# Shaping an antibody interface against an Hpt domain

The target is an Hpt domain-containing protein from Mesorhizobium, and the sequence shown may be just one domain of it.

Target sequence: MVQNSIFQPVFAPSGEASGGKNMASAPIDITHLAQQTMNDAELQREVLLIFIDQLAAARREIPAAEGEDRTRLAHKLKGAARAVGAFALSDCAERLMLQPDDAQALKQLDGLADEASRFAQLLAG

The site is mostly helical. It offers hydrophobic side chains (L43, V47, I50, F51, A80, A83 and V84), a loop bearing M38 and D40, and polar groups that include Q36, E42, R45, E46, D53 and Q54. The binder is an antibody Fv, numbered sequentially along each chain.

Starting heavy and light chains: VH: QVQLQQSGPELVRPGASVKISCKASGYTIDNIRVNWVKQRPGQGLEWIGWIFPLLDATKYNEKFKGKATLTVDKSSSTAFMQLSSLTSEDSAVYFCATLNILSPDYWGQGTTVTVSS VL: DIVMTQAAFSNPVTLGTSASISCRSSKSLLEDSGNYALYWYLQRPGQSPQLLIYRATNLNSGVPDRFSGSGSGTDFALRISRVEAEDVGVYYCGQDRDLLITFGTGTKLELK

Predicted structure:
């Protein structure tokens, strides 16, 4: 019987609980997004709504494509993800851009895009 | 203050292509959703599509898919619209317009395209 | 997908009297923010369009306060309380709710 041990998380070390690195693990780097949108809340919302639409398209189109078409789609996703601060997703997209037949990266992409989309929806809402 | 300056009038033959430019000044084009609008003589406004350079994103009116192609050159702060396979139906004034989310205040002066045989 | 419907002409008006221009959308323009994604533009002869009203009721900078917008859901109106000669032109409603933009067909304001 596997259970997630609560012994380790009972006391978050002050560095982990108060460390700025928790933001680095978020699907979208909020500080980066704010800088890209010049601290304009309306522009930020517009960017997030467009990005959510791009993520939905990428989740459909990248698995269905192959070869150079997949490379092109992955390159486009890499750029958009980097612009909004979705760096883990951008790195995954780069792997597919360079190696379009990388099955592990393709599987990871769907999960990372889902997480980024859900986070973007909360930020926009 | 943002200014949008469009390229000059075009006289073209049916079947040809034309590329219209829209240069933005006073603001980074990266954060501008550049819209393109068609207006035939004596008729209303028809939205063609927009391009948002920050995300390399485009959206098109279904009617103009295959007719219009939107691109941008960030280094020159210039958006472009190419119209292909021109017919007399494409003779119109074409506007570029920026939107900020609160107020779409900026319109180019318009580019007249005349398709004649 | 969202169709914006306007009459082609307003009733002709006498200078100094009021005019009202209607716009109907095929779908609610209410956004999650509580705002309506409805905009009014004036195109004077030979000019580019200019924004008058944004989000259904807000005057754009520099627009005289004799212009006002109203409405909700699918039914919107632009009112001009004291028509002046410079108000002659074509009035367009437009919407941008779903990242797609559509314009109404335009309503021409004419003087008697």
């Amino acid at each position: 019987m596997v259970q997630n041990s609560i012994f380790q998380p009972v006391f978050a070390p002050s560095g982990e609980a108060s460390g700025g690195k928790n933001m680095a693990s978020a699907p979208i780097d909020i500080t980066h997004l704010a800088q890209q949108t010049m601290n304009d809340a309306e522009l930020q919302r517009e960017v997030l709504l467009i990005f959510i639409d791009q993520l939905a398209a990428a989740r459909r189109e990248i698995p269905a494509a192959e070869g150079e078409d997949r490379t092109r789609l992955a390159h486009k996703l890499k750029g958009a993800a980097r612009a909004v601060g979705a760096f883990a997703l951008s790195d995954c997209a780069e792997r597919l851009m360079l190696q379009p037949d990388d099955a592990q990266a393709l599987k990871q992409l769907d999960g990372l895009a889902d997480e980024a989309s859900r986070f973007a929806q909360l930020l926009a809402g | 203050q943002v200014q949008l300056q469009q390229s000059g009038p075009e006289l073209v033959r049916p079947g040809a292509s034309v590329k219209i430019s829209c240069k933005a000044s006073g603001y980074t084009i990266d954060n501008i959703r550049v819209n393109w609008v068609k207006q035939r003589p004596g008729q209303g406004l028809e939205w063609i599509g927009w391009i948002f350079p920050l995300l390399d994103a485009t959206k098109y009116n279904e009617k103009f898919k295959g007719k219009a192609t939107l691109t941008v050159d960030k280094s020159s702060s210039t958006a472009f619209m190419q119209l292909s396979s021109l017919t007399s139906e494409d003779s119109a004034v074409y506007f570029c317009a920026t939107l900020n989310i609160l107020s779409p205040d900026y319109w180019g002066q318009g580019t007249t395209v005349t398709v004649s045989s | 997908d969202i169709v914006m419907t306007q009459a082609a002409f307003s009733n002709p008006v006498t200078l100094g009297t009021s005019a009202s221009i209607s716009c109907r959308s095929s779908k609610s323009l209410l956004e999650d923010s509580g705002n309506y994604a409805l905009y009014w533009y004036l195109q004077r002869p030979g000019q580019s369009p200019q924004l008058l009203i944004y989000r259904a009721t807000n005057l754009n900078s520099g627009v005289p306060d004799r212009f006002s917008g109203s409405g909700s859901g699918t039914d919107f109106a632009l009112r001009i309380s004291r028509v002046e000669a410079e108000d002659v032109g074509v009035y367009y409603c437009g919407q941008d709710r779903d990242l797609l933009i559509t314009f109404g067909t335009g309503t021409k304001l004419e003087l008697k």

Each round mutates the template, meaning the best design so far, and is compared with it. All structures and outcomes come from computer prediction, with nothing measured in an assay.

## The heavy-chain loops on the helical face

Round 1 introduces heavy R33T/L54P/A57S, and predicted affinity falls sharply. In the template, heavy R33 forms a salt bridge with target E46, while heavy L54 and A57 rest against target A83 and Q54. The variant docks differently: heavy T33 meets target L122, heavy P54 meets target I30, and heavy S57 has no stable partner. Losing the charge pair may contribute to the shift.

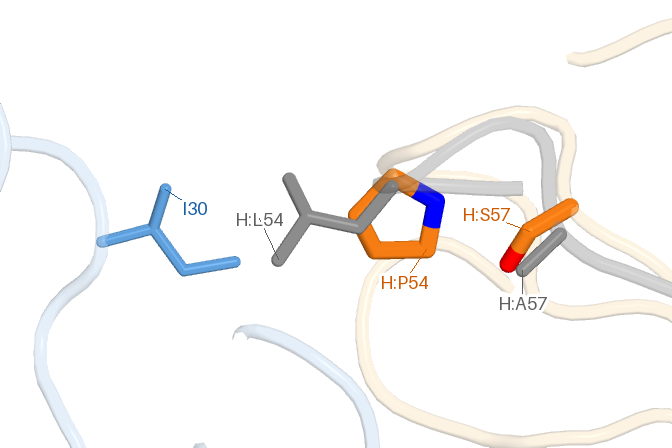
Heavy L54P/A57S near target I30, with the old binder laid onto the new pose; old side chains are gray, new ones orange and target residues blue. Only one of the repeated predictions is pictured each time, with dashes for its possible hydrogen bonds; a bond that most other predictions lack is treated as absent in the text.

In round 2, heavy L55Y/L102H scores far below the template. Heavy L55, in CDR-H2, normally nestles among target V47, I50, F51 and A80 and makes a backbone hydrogen bond to target Q54, whereas heavy L102 has no regular contact. The variant cannot be placed reliably. A tyrosine hydroxyl may suit that nonpolar hollow poorly.

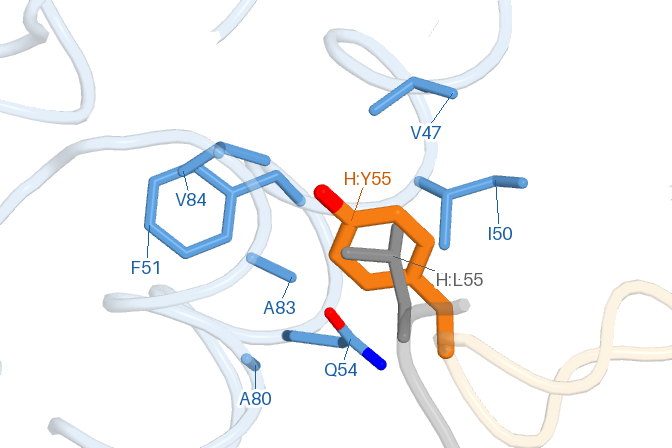
Heavy L55Y with target V47, I50, F51, Q54 and A80.

Heavy F52Y/L102H, in round 3, is predicted to be harmful. Heavy Y52 lies against target V47 and I50 as the phenylalanine did, and heavy H102 only grazes target D40 and E42. Heavy L55, however, loses touch with target F51, suggesting a small disturbance of the hydrophobic packing that either mutation could cause.

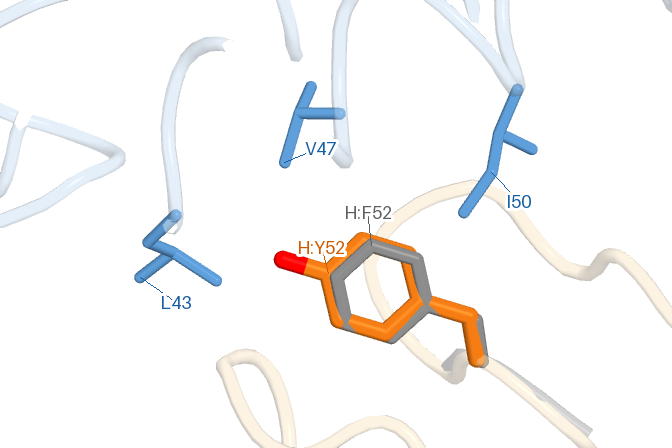
Heavy F52Y beside target L43, V47 and I50.

With heavy L55R/I101M in round 4, predicted affinity decreases greatly. Heavy I101, in CDR-H3, had leaned on target L43 and E46, and no dependable pose remains. Arginine at heavy 55 would bring a charge into the leucine's hydrophobic surroundings, a plausible cost.

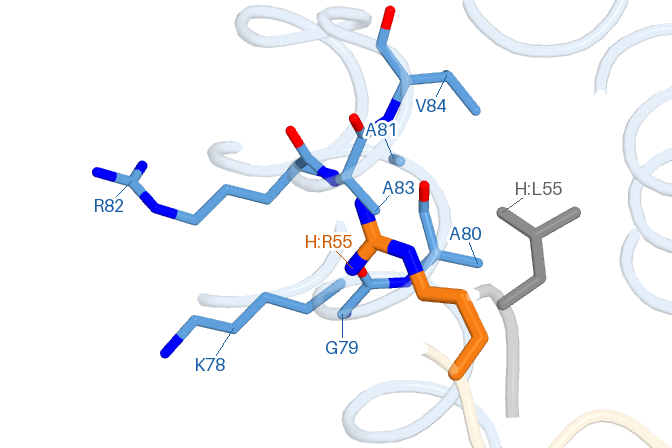
Heavy L55R, laid onto the earlier design's pose, near target K78 through V84.

Round 5 combines heavy N31D/L55F/L102F and scores far below the template. Heavy N31, in CDR-H1, had hydrogen-bonded to the backbone of target Q36 and touched target M38 and L43. Aspartate puts a negative charge at this partly nonpolar spot, while phenylalanine enlarges heavy 55. The model settles on no clear arrangement, leaving the cause open.

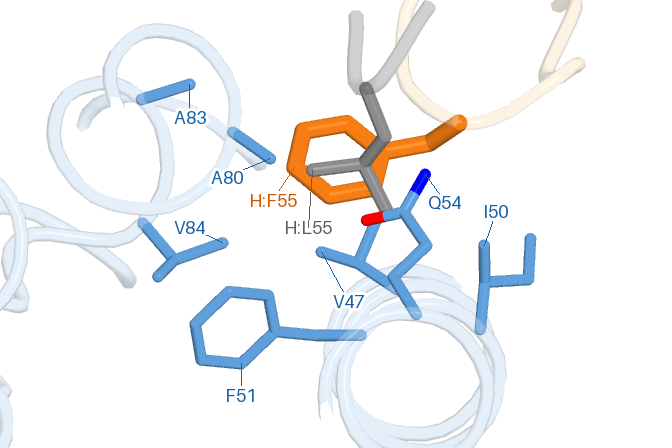
Heavy L55F among target V47, I50, F51, A80 and V84.

Predicted affinity falls steeply in round 6, with heavy L54R/L55V/L102V. The two CDR-H2 leucines had covered the patch from target V47 to A83. Valine has less reach and arginine is charged, so poorer coverage is a reasonable inference, although there is no trustworthy pose to inspect.

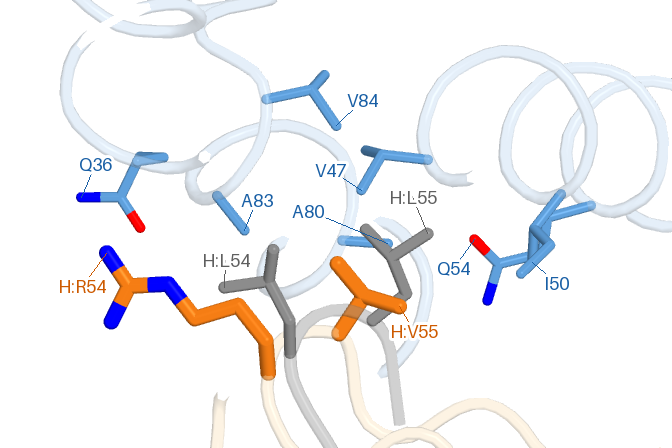
Heavy L54R/L55V, laid onto the earlier design's pose, near target Q36, V47, I50 and A83.

## The rim and the CDR-H2 tip

Round 7 pairs heavy Y27W with light R55I and is predicted to be very harmful. Heavy Y27 had rested on target M38, and light R55 had formed a salt bridge with target E42. One ring grows and one charge disappears, but the variant's placement is too uncertain to tell which matters.

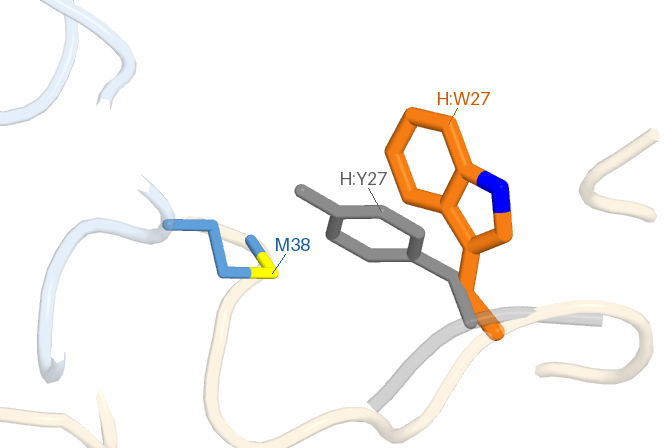
Heavy Y27W, laid onto the earlier design's pose, beside target M38.

In round 8, heavy L54F/L55N scores far below the template. Phenylalanine offers more surface where leucine touched target A83, while asparagine puts a polar amide where leucine met target V47, I50 and F51. No convincing complex forms in the model, so the two effects cannot be separated.

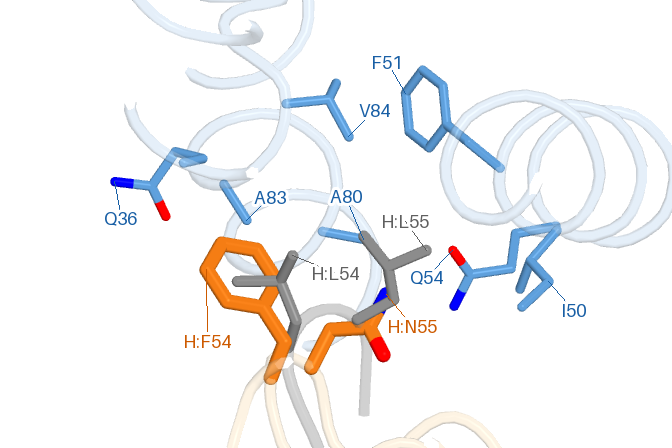
Heavy L54F/L55N, laid onto the earlier design's pose, near target Q36, I50, F51 and A83.

Heavy N31D/L55F, in round 9, brings a large decrease in predicted affinity, again without a reliable pose. This is round 5 minus heavy L102F. Altering the residues that face target Q36 and the hollow by target F51 is therefore enough for the loss, though neither is tested alone.

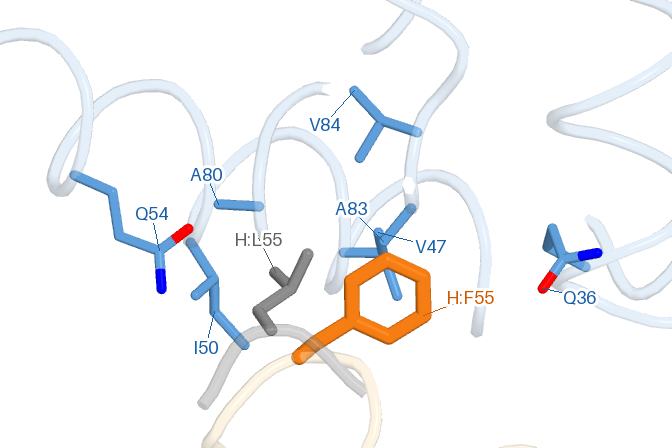
Heavy L55F with target V47, I50, Q54, A80 and V84.

Round 10 introduces heavy P53G/L54F/I101R, and predicted affinity rises. Where heavy L54 touched only target A83, F54 spreads across target Q36, T37, V47 and A83. Heavy G53, like the proline, makes no lasting contact, but may give the loop more freedom. Heavy R101 replaces the isoleucine's packing on target L43 and E46 with an approach to the like-charged target R45, which does not explain a gain.

Nearby, heavy N31 loses its contacts with target Q36 and M38, and heavy Y27 trades target M38 for a hydrogen bond to target D40. Heavy F52 and L55 add packing on target L43 and Q54, respectively. The broad ring at heavy 54 is a plausible contributor, which would point to L55N as the liability in round 8. All three mutations enter the template.

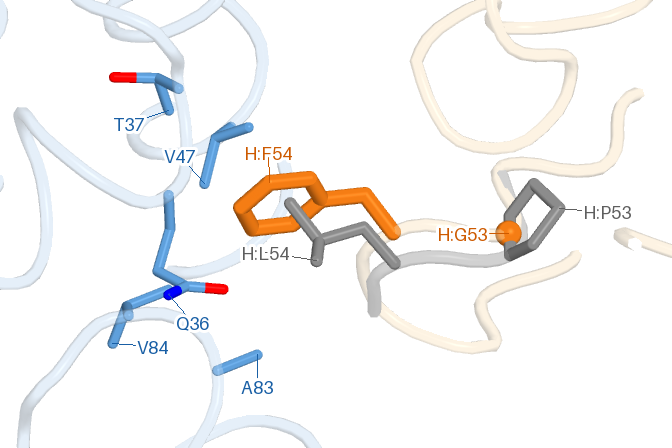
Heavy P53G/L54F with target Q36, T37, V47, A83 and V84.

Heavy N31L/L102F, in round 11, is predicted to be helpful. Heavy N31 had been touching only target L43, and leucine reaches both target M38 and L43, a good match of nonpolar surfaces. Heavy Y27 returns to target M38, giving up its hydrogen bond. Heavy F102 loses the contact that L102 had acquired with target E42, and heavy F52 and F54 release target L43 and T37. The contacts suggest that L31 supplies the benefit, but it is not isolated. Both mutations are carried forward.

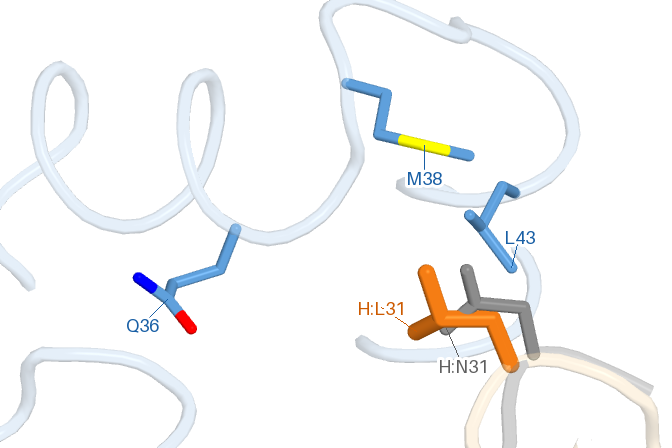
Heavy N31L beside target Q36, M38 and L43.

## The aromatic residues and the light chain

Round 12 tries heavy W50Y with light R55L, a pair predicted to be harmless, with about the same score. Heavy W50 had pressed against target I50, whereas tyrosine only brushes target I50 and D53. Light L55 loses the salt bridge to target E42 but also escapes the like charge of target R45. Heavy R33 loses its bridge to target E46 and gains packing on target I50, heavy L55 shifts from target V47 toward Q54, and heavy Y27 bonds to target D40. Gains and losses may cancel, and the template is unchanged.

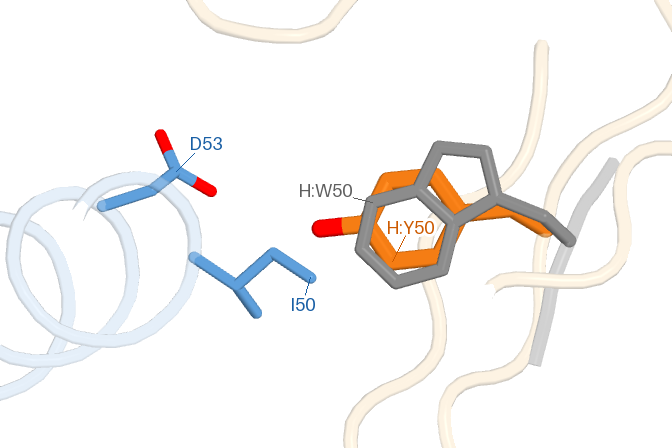
Heavy W50Y near target I50 and D53.

With heavy R33H/W50L/F54M in round 13, predicted affinity falls a long way. The mutations remove the arginine paired with target E46, the ring on target I50 and the ring spanning target Q36, V47 and A83. The variant has no credible pose, perhaps because several supports are weakened together.

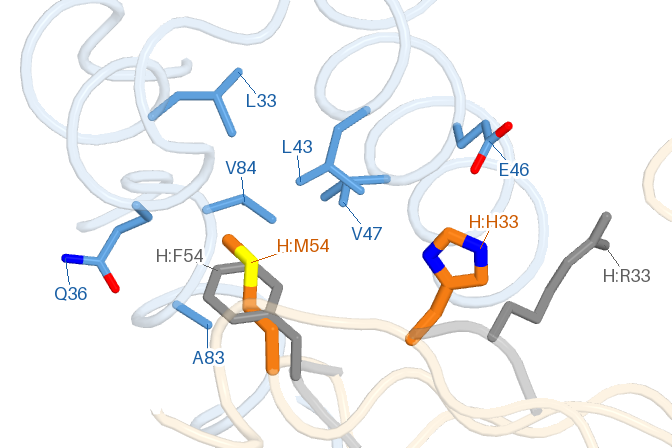
Heavy R33H/F54M with target Q36, L43, E46, V47 and A83.

Round 14, heavy F52L with light Y36S, scores below the template. Leucine only skims target V47 and I50, which phenylalanine had covered, and heavy Y27 slips off target M38. Light 36 has no persistent target contact before or after. Thinner packing at heavy 52 is the most direct explanation, although the light mutation could act indirectly.

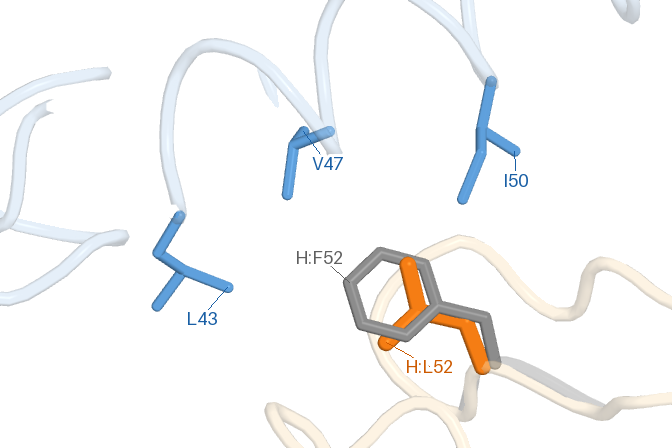
Heavy F52L beside target L43, V47 and I50.

In round 15, heavy Y27S/L55F with light L99F decreases predicted affinity. Heavy F55 fits here, touching the leucine's four hydrophobic partners plus target Q54 and V84, but without the backbone hydrogen bond. Heavy S27 no longer reaches target M38. Light 99 shifts from target I50 and D53 to target L49 and I50, while heavy W50 loses target I50 and heavy F54 regains target T37. Wider contact at one position does not ensure a better interface overall.

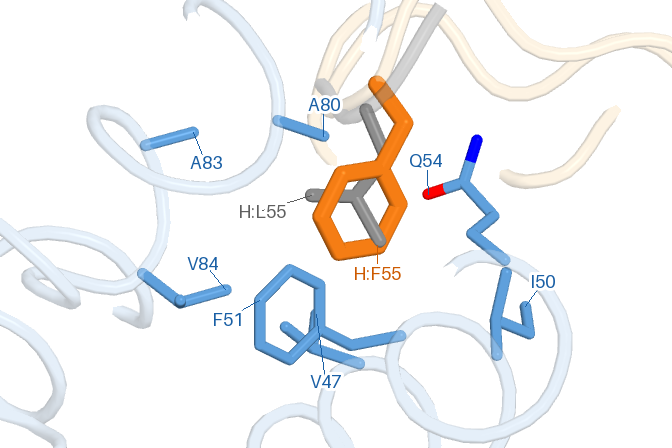
Heavy L55F among target V47, I50, F51, Q54, A80 and V84.

Heavy Y27R/F52V/F54Y, in round 16, scores far below the template. Heavy R27 exchanges packing on target M38 for a salt bridge with target D40, and heavy Y54 hydrogen-bonds to target Q36 and the backbone of target A83. CDR-H3 also gains contacts with target E46 and L49. Yet heavy V52 and Y54 both lose target V47, and heavy L31 loses target M38. The new polar bonds apparently cannot repay the lost hydrophobic coverage.

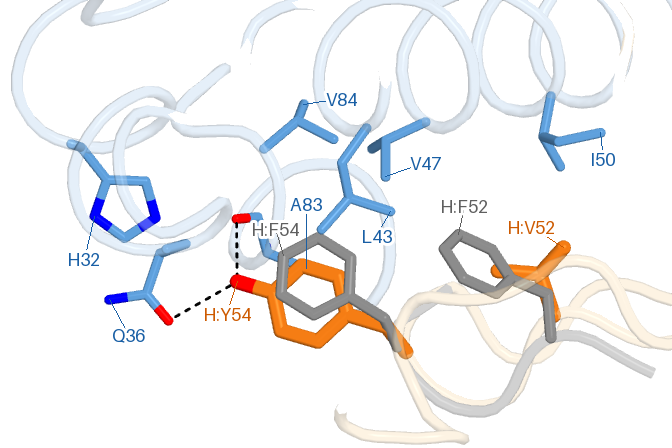
Heavy F52V/F54Y with target Q36, L43, V47, I50 and A83.

Round 17 combines heavy F52Y/F54S with light R55K, and predicted affinity falls sharply. Lysine keeps the charge that faced target E42, but serine removes the ring over target V47 and A83, and tyrosine adds a hydroxyl near target V47 and I50. With no well-defined pose, reduced hydrophobic packing is only a likely reason.

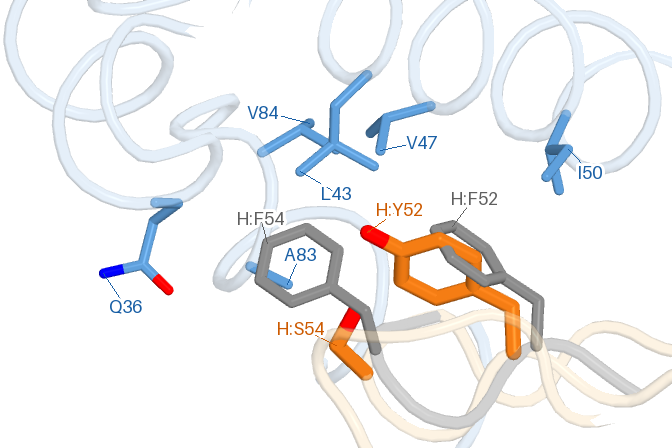
Heavy F52Y/F54S near target Q36, V47, I50 and A83.

## The whole interface

The best design is the round 11 template, carrying heavy N31L/P53G/L54F/I101R/L102F. It scores far above the starting antibody, and its interface is modelled with confidence. In this model, heavy R101 packs against target L43 and E46 and forms salt bridges with target D40 and E46, while heavy D56 makes a backbone hydrogen bond to target K76.

Final heavy and light chains: VH: QVQLQQSGPELVRPGASVKISCKASGYTIDLIRVNWVKQRPGQGLEWIGWIFGFLDATKYNEKFKGKATLTVDKSSSTAFMQLSSLTSEDSAVYFCATLNRFSPDYWGQGTTVTVSS VL: DIVMTQAAFSNPVTLGTSASISCRSSKSLLEDSGNYALYWYLQRPGQSPQLLIYRATNLNSGVPDRFSGSGSGTDFALRISRVEAEDVGVYYCGQDRDLLITFGTGTKLELK

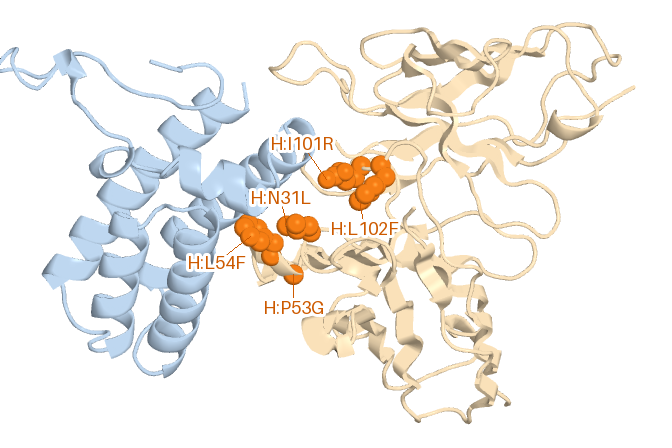
The whole final complex, with the target pale blue, the binder pale orange and side chains that differ from the start as orange spheres.

The predictions favor a hydrophobic center built on CDR-H2: phenylalanine at heavy 52 over target V47 and I50, phenylalanine at heavy 54 across target Q36, V47 and A83, and leucine at heavy 55 in the hollow by target F51 and A80. Heavy W50 and light L99 add cover on target I50. Beside this center, heavy Y27 and L31 give target M38 the nonpolar company it appears to prefer.

Around the rim, the favored design meets acidic groups with positive charges: heavy R33 and R101 near target E46, and heavy K59 at target D53. The bridge from light R55 to target E42 appears more negotiable, as does the exact ring at heavy 50.

The predictions disfavor designs that replace heavy L55, make heavy 52 smaller or more polar, or trade coverage of target V47 and M38 for extra polar bonds. Because every round changes several residues, these preferences are inferences from combinations.